# Substitutions in an antibody Fv against a Streptomyces serine protease

The target is a serine protease from Streptomyces.

Target sequence: MTRFLVLAAALALTALTAPAQAAQSALPGNWLQISVTKGDDHSSDTRGALLLCNDIPQGHARAAEACEQLRAARGDIRAVPEREGFCTLVYAPVTASARGQWNGRPVQYEQTFGNKCEMAMRTGAVFALED

Starting Fv, numbered sequentially along each chain: VH: QVQLVQSGAEVKKTGSSVKVSCKASGYTFTDYWIHWVRQAPGQALEWMGHFFPKSDSTKYNDKFKGRVTLTVDRSMSTAYMELSSLRSEDTAMYYCKTHRNSFDYWGQGTMVTVSS VL: DIVMTQSPDSLAVSLGERATINCKSSQSLYDSDLGKNLLTWYQQKPGQPPKLLIYWASTRASGVPDRFSGSGSGTDFTLTISSLQAEDVAVYYCQNIISSPYTFGQGTKVEIK

Predicted structure:
Amino acid sequence: MTRFLVLAAALALTALTAPAQAAQSALPGNWLQISVTKGDDHSSDTRGALLLCNDIPQGHARAAEACEQLRAARGDIRAVPEREGFCTLVYAPVTASARGQWNGRPVQYEQTFGNKCEMAMRTGAVFALED
Amino acid sequence: QVQLVQSGAEVKKTGSSVKVSCKASGYTFTDYWIHWVRQAPGQALEWMGHFFPKSDSTKYNDKFKGRVTLTVDRSMSTAYMELSSLRSEDTAMYYCKTHRNSFDYWGQGTMVTVSS
Amino acid sequence: DIVMTQSPDSLAVSLGERATINCKSSQSLYDSDLGKNLLTWYQQKPGQPPKLLIYWASTRASGVPDRFSGSGSGTDFTLTISSLQAEDVAVYYCQNIISSPYTFGQGTKVEIK
Repeated sequence: MTRFLVLAAALALTALTAPAQAAQSALPGNWLQISVTKGDDHSSDTRGALLLCNDIPQGHARAAEACEQLRAARGDIRAVPEREGFCTLVYAPVTASARGQWNGRPVQYEQTFGNKCEMAMRTGAVFALED
Repeated sequence: QVQLVQSGAEVKKTGSSVKVSCKASGYTFTDYWIHWVRQAPGQALEWMGHFFPKSDSTKYNDKFKGRVTLTVDRSMSTAYMELSSLRSEDTAMYYCKTHRNSFDYWGQGTMVTVSS
Repeated sequence: DIVMTQSPDSLAVSLGERATINCKSSQSLYDSDLGKNLLTWYQQKPGQPPKLLIYWASTRASGVPDRFSGSGSGTDFTLTISSLQAEDVAVYYCQNIISSPYTFGQGTKVEIK
């Protein structure tokens, strides 16, 4: 059995070397494996990314903004302030999910929205996996 | 079949609050937006806000300046609209409705009469 | 807010004749992602809640008779009743669904001449 329970943290194995639970004064890990699934059942289209928020934000085109929003919310996606704005009244459901770690605390998130505009209003740039 | 059944008519004084209920049946309550629309006698329809029960996402018409509160009880498949600080111009028929593109059903309406 | 303006405010049409109702929005209702104009038409008979007729400007809702059709794009839209029937006496409303607040037009009353 290895010190690196890499699979639990290895959803983000890209970096990390990663402590592994070991050694543990514990470099804070600020990363989320995020996904957005369009659709409501069998015919879904899923996009994913590894959002890295230590040092240089990486993962998608709006990663810097996403990391700032997460930092202000202390890694809690539910605490990201809702934005004011306008959305169409088109039902095109999207499910946002995230799994990862923020300053040593595990993050787990899943929420379905009526469309991607409502997802963006509720979660800011965190799930901005456009294209 | 799909039904939205609203609570009964209300007579209220200015400055008070009203809470209208809307019980849904015949579809999966959490998969559809629920909207509130009002209509003053002889006037046009006015959108007040909506709620998406699956996410608790809520949006309001700023015209009401925080006087409207939308909530749901998922276990009872029931939506609620509360309008506070009532004024005489709030006298209207209040409708709940669902929306999912072509799926569009309305409650029977709740008449709210506000007098001094 | 998007202002929705209907014309005329009322019209009287003989049975079997064409009724035409116009709706103009202060901003485009075209959604390029869907390729549709996000405008809805409702019919409201006295003492009843509104009923959906047309969504996305031109798509007829289920159970709506073929005599009802919607057309137009961008900011200019039309509801046509090709052969007016007695049961079509109602007030008709357009609604923007491209952005909140999802505003309605002021309504057009249709009567039998």

All structures and outcomes are computed rather than measured, with each effect resting on how a prediction model rates the interface.

## Trial 1: heavy-chain Phe52→Tyr

Problem: Heavy-chain Phe52, in CDR-H2, rests against target Tyr91, Thr112, Phe113 and Gly114. What does adding a hydroxyl do?

Solution: The substitution is predicted to impair binding, so the parent sequence stays. The variant's placement is too uncertain for contacts to explain why.

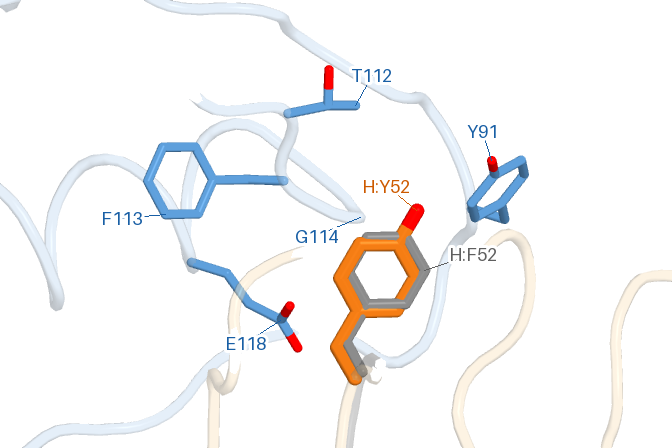
Heavy-chain Phe52→Tyr overlaid on the parent pose near target Tyr91 and Phe113, with the old side chain gray, the new orange and the target blue. Here and below, any dashes link polar atoms that lie close in one sampled model; only those that persist from model to model count as bonds in the text.

## Trial 2: heavy-chain Trp33→Tyr/Phe52→Tyr

Problem: Heavy-chain Trp33, in CDR-H1, touches target Leu89, Val90, Tyr91, Gly114, Asn115 and Glu118, hydrogen-bonding to the last. What if both it and Phe52 become tyrosine?

Solution: The pair ranks worse and is dropped. Again no reliable pose emerges, leaving the cause open.

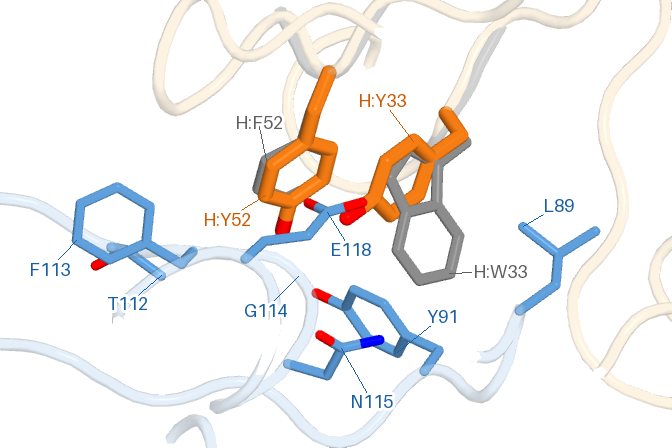
Heavy-chain Trp33→Tyr/Phe52→Tyr overlaid on the parent pose near target Leu89, Tyr91 and Glu118.

## Trial 3: heavy-chain Phe52→Tyr/light-chain Leu34→Tyr

Problem: Light-chain Leu34, in CDR-L1, lies against target Val90. How does tyrosine here fare alongside heavy-chain Phe52→Tyr?

Solution: Predicted affinity is higher, and both enter the parent sequence. Light-chain Tyr34 covers target Val90 and Ala92. Heavy-chain Tyr52 hydrogen-bonds to target Tyr91, while heavy-chain Ser57 loses its bond to target Arg122. Since Phe52→Tyr alone ranks worse, the longer reach of light-chain Tyr34 probably makes the difference.

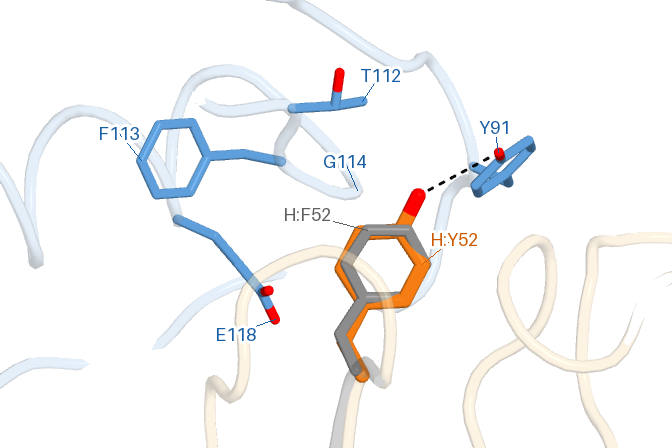
Heavy-chain Phe52→Tyr beside target Tyr91, Phe113 and Gly114.

## Trial 4: heavy-chain His35→Leu/light-chain Ile97→Leu/Ile98→Leu

Problem: Heavy-chain His35 (CDR-H1) and light-chain Ile97 (CDR-L3) touch target Leu89. Light-chain Ile97 and Ile98 also bond backbone to backbone with target Leu89 and Thr88, respectively. What if all three become leucine?

Solution: The trio ranks better and is kept. Those contacts persist, heavy-chain His50 now meets target Leu89, and light-chain Asp33 gains packing and a salt bridge with target Lys116. A snugger nonpolar fit around Leu89 is plausible, though no single substitution can be credited.

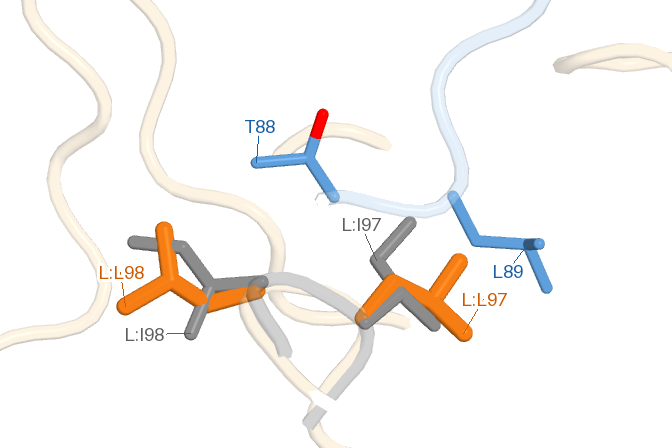
Light-chain Ile97→Leu/Ile98→Leu beside target Thr88 and Leu89.

## Trial 5: heavy-chain Asp31→His/Lys54→His

Problem: The backbones of heavy-chain Asp31 (CDR-H1) and Lys54 (CDR-H2) hydrogen-bond to target Tyr91 and Gln111, respectively, and the lysine touches target Thr112. What do two histidines do?

Solution: Predicted affinity is about the same, and the parent sequence stands. Both backbone bonds survive, as might be expected of bonds needing no side chain. Heavy-chain His54 adds a bond to target Gln111, while light-chain Asp33 loses its packing against target Lys116.

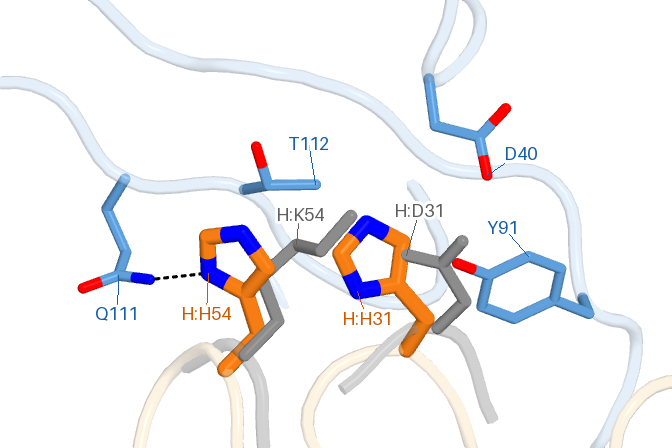
Heavy-chain Asp31→His/Lys54→His with target Asp40, Tyr91, Gln111 and Thr112.

## Trial 6: heavy-chain Asn101→Asp

Problem: Heavy-chain Asn101, in CDR-H3, leans on target Tyr91 and hydrogen-bonds to its backbone. What follows when the amide becomes a carboxylate?

Solution: The substitution is predicted to improve binding and is carried forward. Asp101 only grazes target Val90 and Tyr91, and heavy-chain Asp31 and Tyr52 lose their contacts with that tyrosine. These changes do not explain the gain.

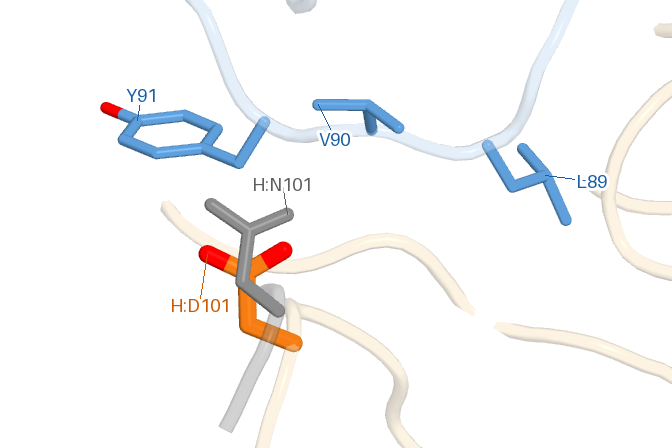
Heavy-chain Asn101→Asp near target Leu89, Val90 and Tyr91.

## Trial 7: heavy-chain Trp33→Tyr

Problem: Heavy-chain Trp33 now spans target Leu89, Val90, Tyr91 and Gly114. How does tyrosine compare in this setting?

Solution: It ranks far worse, so tryptophan stays. Tyr33 hydrogen-bonds to target Glu118 but gives up Val90 and Gly114. The broad indole surface seems to matter more than an added polar bond.

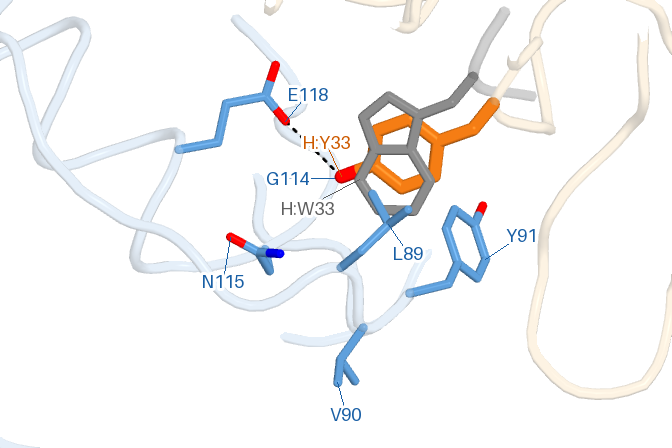
Heavy-chain Trp33→Tyr among target Leu89, Val90, Tyr91, Gly114 and Glu118.

## Trial 8: heavy-chain Ser55→Lys/Thr58→Pro/light-chain Asp33→Glu

Problem: In CDR-H2, heavy-chain Ser55 touches target Gln111 and Phe113 and hydrogen-bonds to Glu118 and Arg122, while heavy-chain Thr58 skims target Glu82. Light-chain Asp33 (CDR-L1) pairs with target Lys116. What do lysine, proline and glutamate bring?

Solution: Predicted affinity is far lower, and none is kept. Heavy-chain Lys55 retains only target Phe113, heavy-chain Pro58 makes no lasting contact, and neighbouring Lys59 loses its bond to target Gly85. Light-chain Glu33 keeps the salt bridge but approaches the like charge of target Asp131. Lost bonds and repulsion may both contribute.

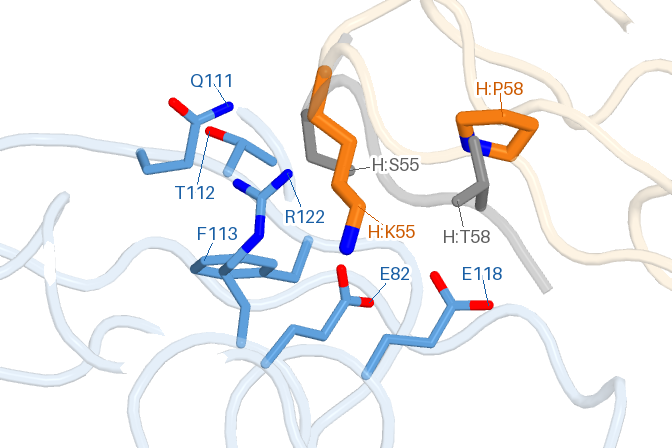
Heavy-chain Ser55→Lys/Thr58→Pro near target Glu82, Phe113, Glu118 and Arg122.

## Trial 9: heavy-chain Arg100→Gly

Problem: Heavy-chain Arg100, in CDR-H3, lies against target Tyr91. What happens without its side chain?

Solution: The variant ranks better and becomes the parent sequence. Gly100 hardly reaches target Tyr91, but heavy-chain Tyr32 now presses against that residue, and heavy-chain Asp31 and Asp101 hydrogen-bond to it. Glycine probably leaves room for these neighbours to close in.

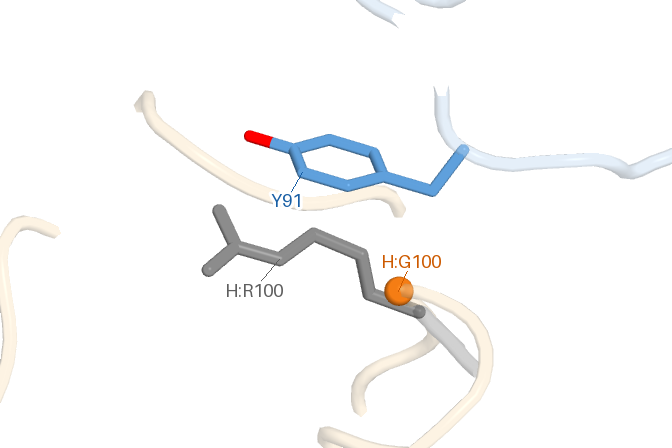
Heavy-chain Arg100→Gly beside target Tyr91.

## Trial 10: heavy-chain Ser55→Met

Problem: Heavy-chain Ser55 meets target Gln111 and Phe113, and its backbone bonds to target Arg122. How does a longer, nonpolar side chain fare?

Solution: Methionine is predicted to impair binding and is set aside. It touches all three target residues, but the backbone bond disappears, as it does with lysine. A small residue may be what permits that bond.

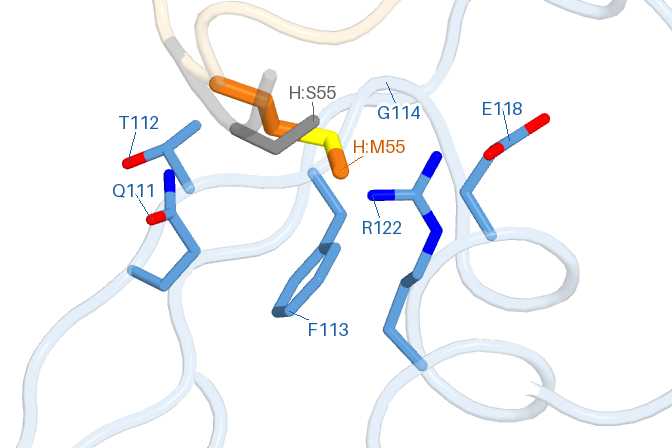
Heavy-chain Ser55→Met with target Gln111, Phe113 and Arg122.

## Trial 11: heavy-chain Tyr32→Gln

Problem: Heavy-chain Tyr32, in CDR-H1, sits against target Tyr91. What comes of exchanging its ring for an amide?

Solution: Predicted affinity is lower, so tyrosine remains. Gln32 still touches target Tyr91 and heavy-chain Tyr52 gains contacts, but heavy-chain Leu35 leaves target Leu89, and heavy-chain Ser55 leaves target Phe113 and Arg122. The ring may help seat the wider interface.

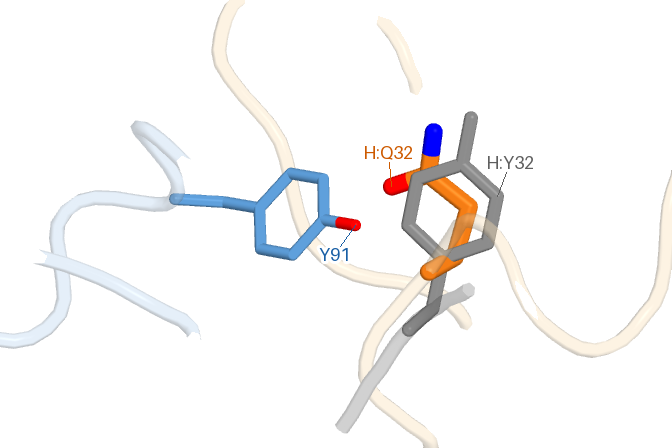
Heavy-chain Tyr32→Gln beside target Tyr91.

## Trial 12: heavy-chain Trp33→Lys/Gly100→Ala

Problem: Heavy-chain Trp33 covers target Leu89, Val90, Tyr91 and Gly114, while heavy-chain Gly100 just brushes target Tyr91. What do a positive charge and an added methyl do?

Solution: The pair ranks far worse and is discarded. Heavy-chain Lys33 forms a salt bridge with target Glu118 but packs only against Leu89, which heavy-chain Leu35 and His50 no longer touch. Heavy-chain Ala100 meets target Tyr91. Losing the indole is a likely cause, given trial 7, though alanine may contribute.

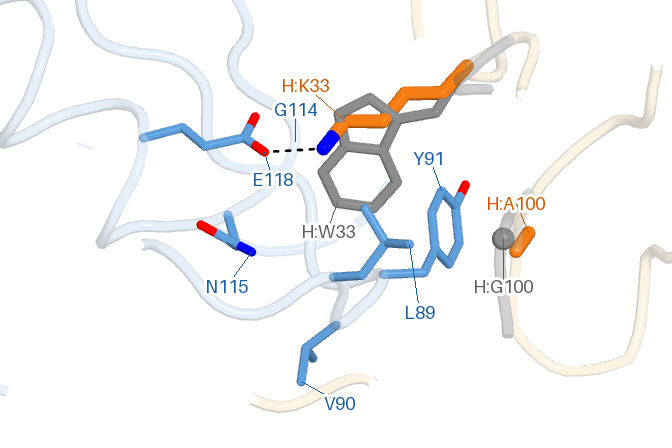
Heavy-chain Trp33→Lys/Gly100→Ala among target Leu89, Tyr91 and Glu118.

## Trial 13: heavy-chain Gly100→Ser

Problem: Heavy-chain Gly100 has only glancing contact with target Tyr91. What does a small polar side chain change?

Solution: Serine ranks worse, and glycine stays. Ser100 and heavy-chain Tyr52 engage target Tyr91, and heavy-chain His50 bonds to target Glu118, yet heavy-chain Asp101 loses its hold on target Tyr91. Even a small side chain here may crowd its neighbours.

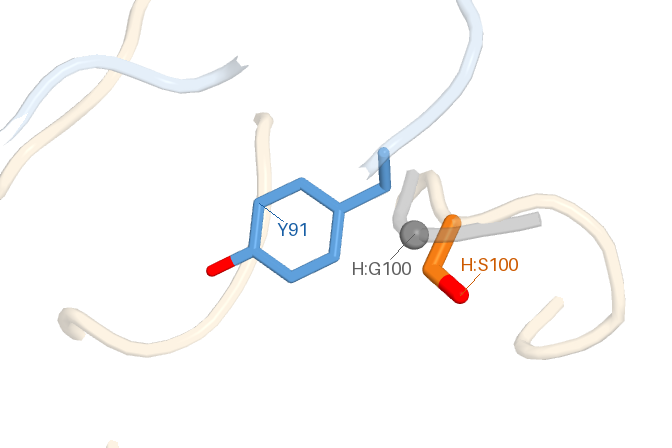
Heavy-chain Gly100→Ser beside target Tyr91.

## Trial 14: heavy-chain Tyr52→Ala

Problem: Heavy-chain Tyr52 lies over target Phe113 and Gly114. What if it is trimmed to a methyl?

Solution: This is predicted to impair binding greatly, and the parent sequence is retained. Ala52 merely skims target Glu118, and other binder contacts with target Leu89, Val90 and Tyr91 vanish, although heavy-chain Lys59 gains a salt bridge with target Glu82. The ring probably braces neighbouring contacts as well as making its own.

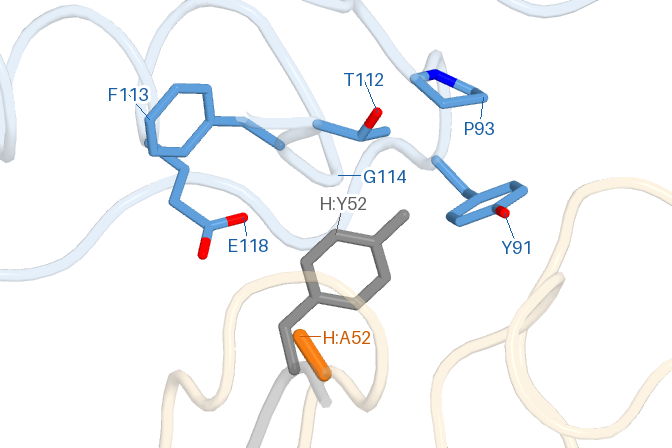
Heavy-chain Tyr52→Ala near target Tyr91, Phe113, Gly114 and Glu118.

## Trial 15: light-chain Ser100→Asp

Problem: Light-chain Ser100, in CDR-L3, scarcely reaches target Phe86 and Cys87. What does a negative charge do here?

Solution: The variant ranks about level and is not adopted. Asp100 settles against target Phe86, but a carboxylate likely gains little from a nonpolar ring.

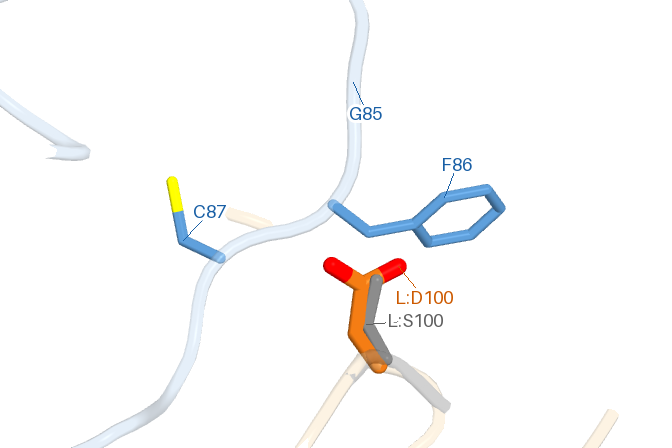
Light-chain Ser100→Asp with target Gly85, Phe86 and Cys87.

## Trial 16: light-chain Leu98→Trp

Problem: Light-chain Leu98 bonds backbone to backbone with target Thr88. How does a much larger side chain fare?

Solution: Predicted affinity is essentially unchanged, and leucine stays. Trp98 makes the same bond, as isoleucine does, suggesting that this position works mainly through its backbone.

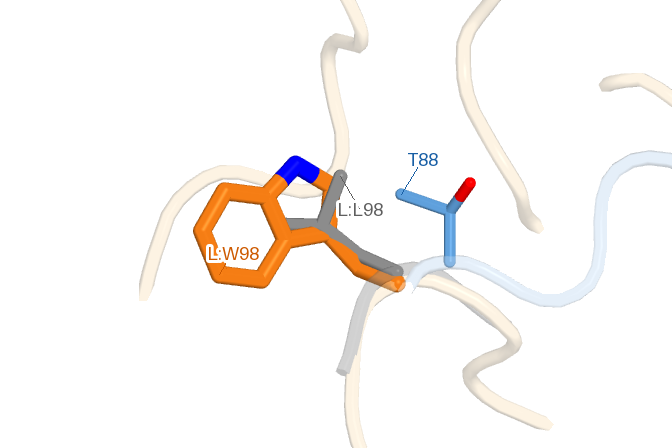
Light-chain Leu98→Trp beside target Thr88.

## Trial 17: heavy-chain Tyr32→Gly/light-chain Ser99→Leu

Problem: Heavy-chain Tyr32 touches target Tyr91, and light-chain Ser99 (CDR-L3) touches target Phe86. What if the first shrinks and the second grows?

Solution: The pair ranks worse and is left behind. Light-chain Leu99 still meets target Phe86. Heavy-chain Gly32 and Tyr52 bond to target Tyr91, while heavy-chain Asp31 and Asp101 cease to. A cost from losing the ring would fit trial 11, but the two effects cannot be separated.

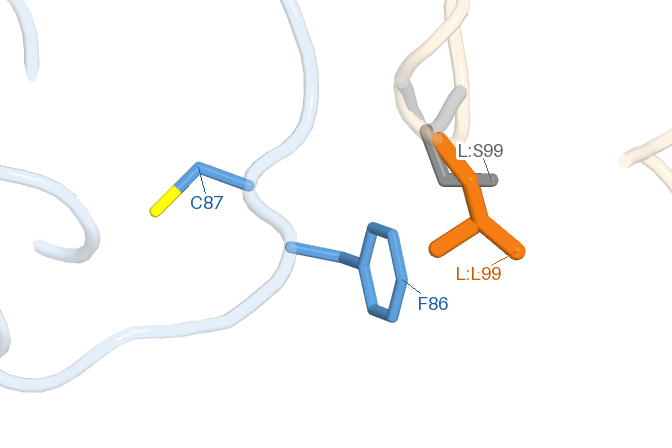
Light-chain Ser99→Leu with target Phe86 and Cys87.

## The final design

The best design, from trial 9, ranks far better than the start and has a confidently predicted interface. It carries heavy-chain His35→Leu/Phe52→Tyr/Arg100→Gly/Asn101→Asp and light-chain Leu34→Tyr/Ile97→Leu/Ile98→Leu.

Final sequence: VH: QVQLVQSGAEVKKTGSSVKVSCKASGYTFTDYWILWVRQAPGQALEWMGHFYPKSDSTKYNDKFKGRVTLTVDRSMSTAYMELSSLRSEDTAMYYCKTHGDSFDYWGQGTMVTVSS VL: DIVMTQSPDSLAVSLGERATINCKSSQSLYDSDYGKNLLTWYQQKPGQPPKLLIYWASTRASGVPDRFSGSGSGTDFTLTISSLQAEDVAVYYCQNLLSSPYTFGQGTKVEIK

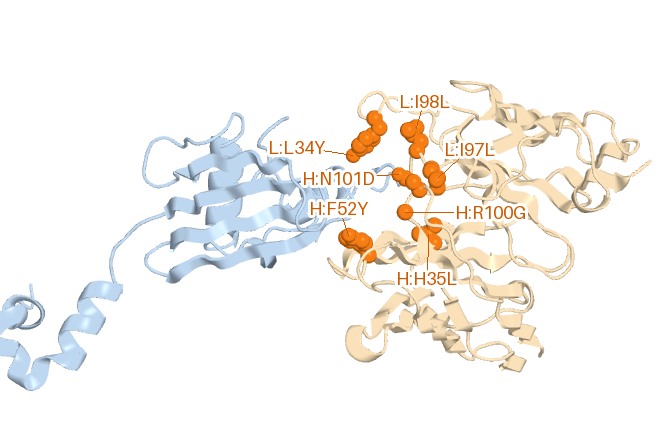
The final complex, with the target pale blue, the binder pale orange and side chains that differ from the start as orange spheres.

## What this target wants from a binder

The predictions favor enclosing the target loop from Phe86 to Ala92 with aromatic and nonpolar side chains. Heavy-chain Trp33 spans its centre, heavy-chain Tyr52 covers nearby target Phe113 and Gly114, and light-chain Tyr34 reaches target Val90 and Ala92. Leucines at heavy-chain 35 and light-chain 97 and 98 are favored as a group, with the first two flanking target Leu89 and the light-chain pair bonding to the loop's backbone.

Around target Tyr91, the preferred heavy-chain arrangement is a ring at 32, glycine at 100 and aspartate at 101. Beside target Gln111, Phe113 and Arg122, a small serine suits heavy-chain 55.

The predictions argue against shrinking heavy-chain Trp33, removing the rings at heavy-chain 32 or 52, and adding bulk at heavy-chain 55 or 100. New polar bonds to target Glu118 or Glu82 do not make up for lost aromatic packing, and the larger side chains tried singly at light-chain 98 and 100 bring no predicted gain.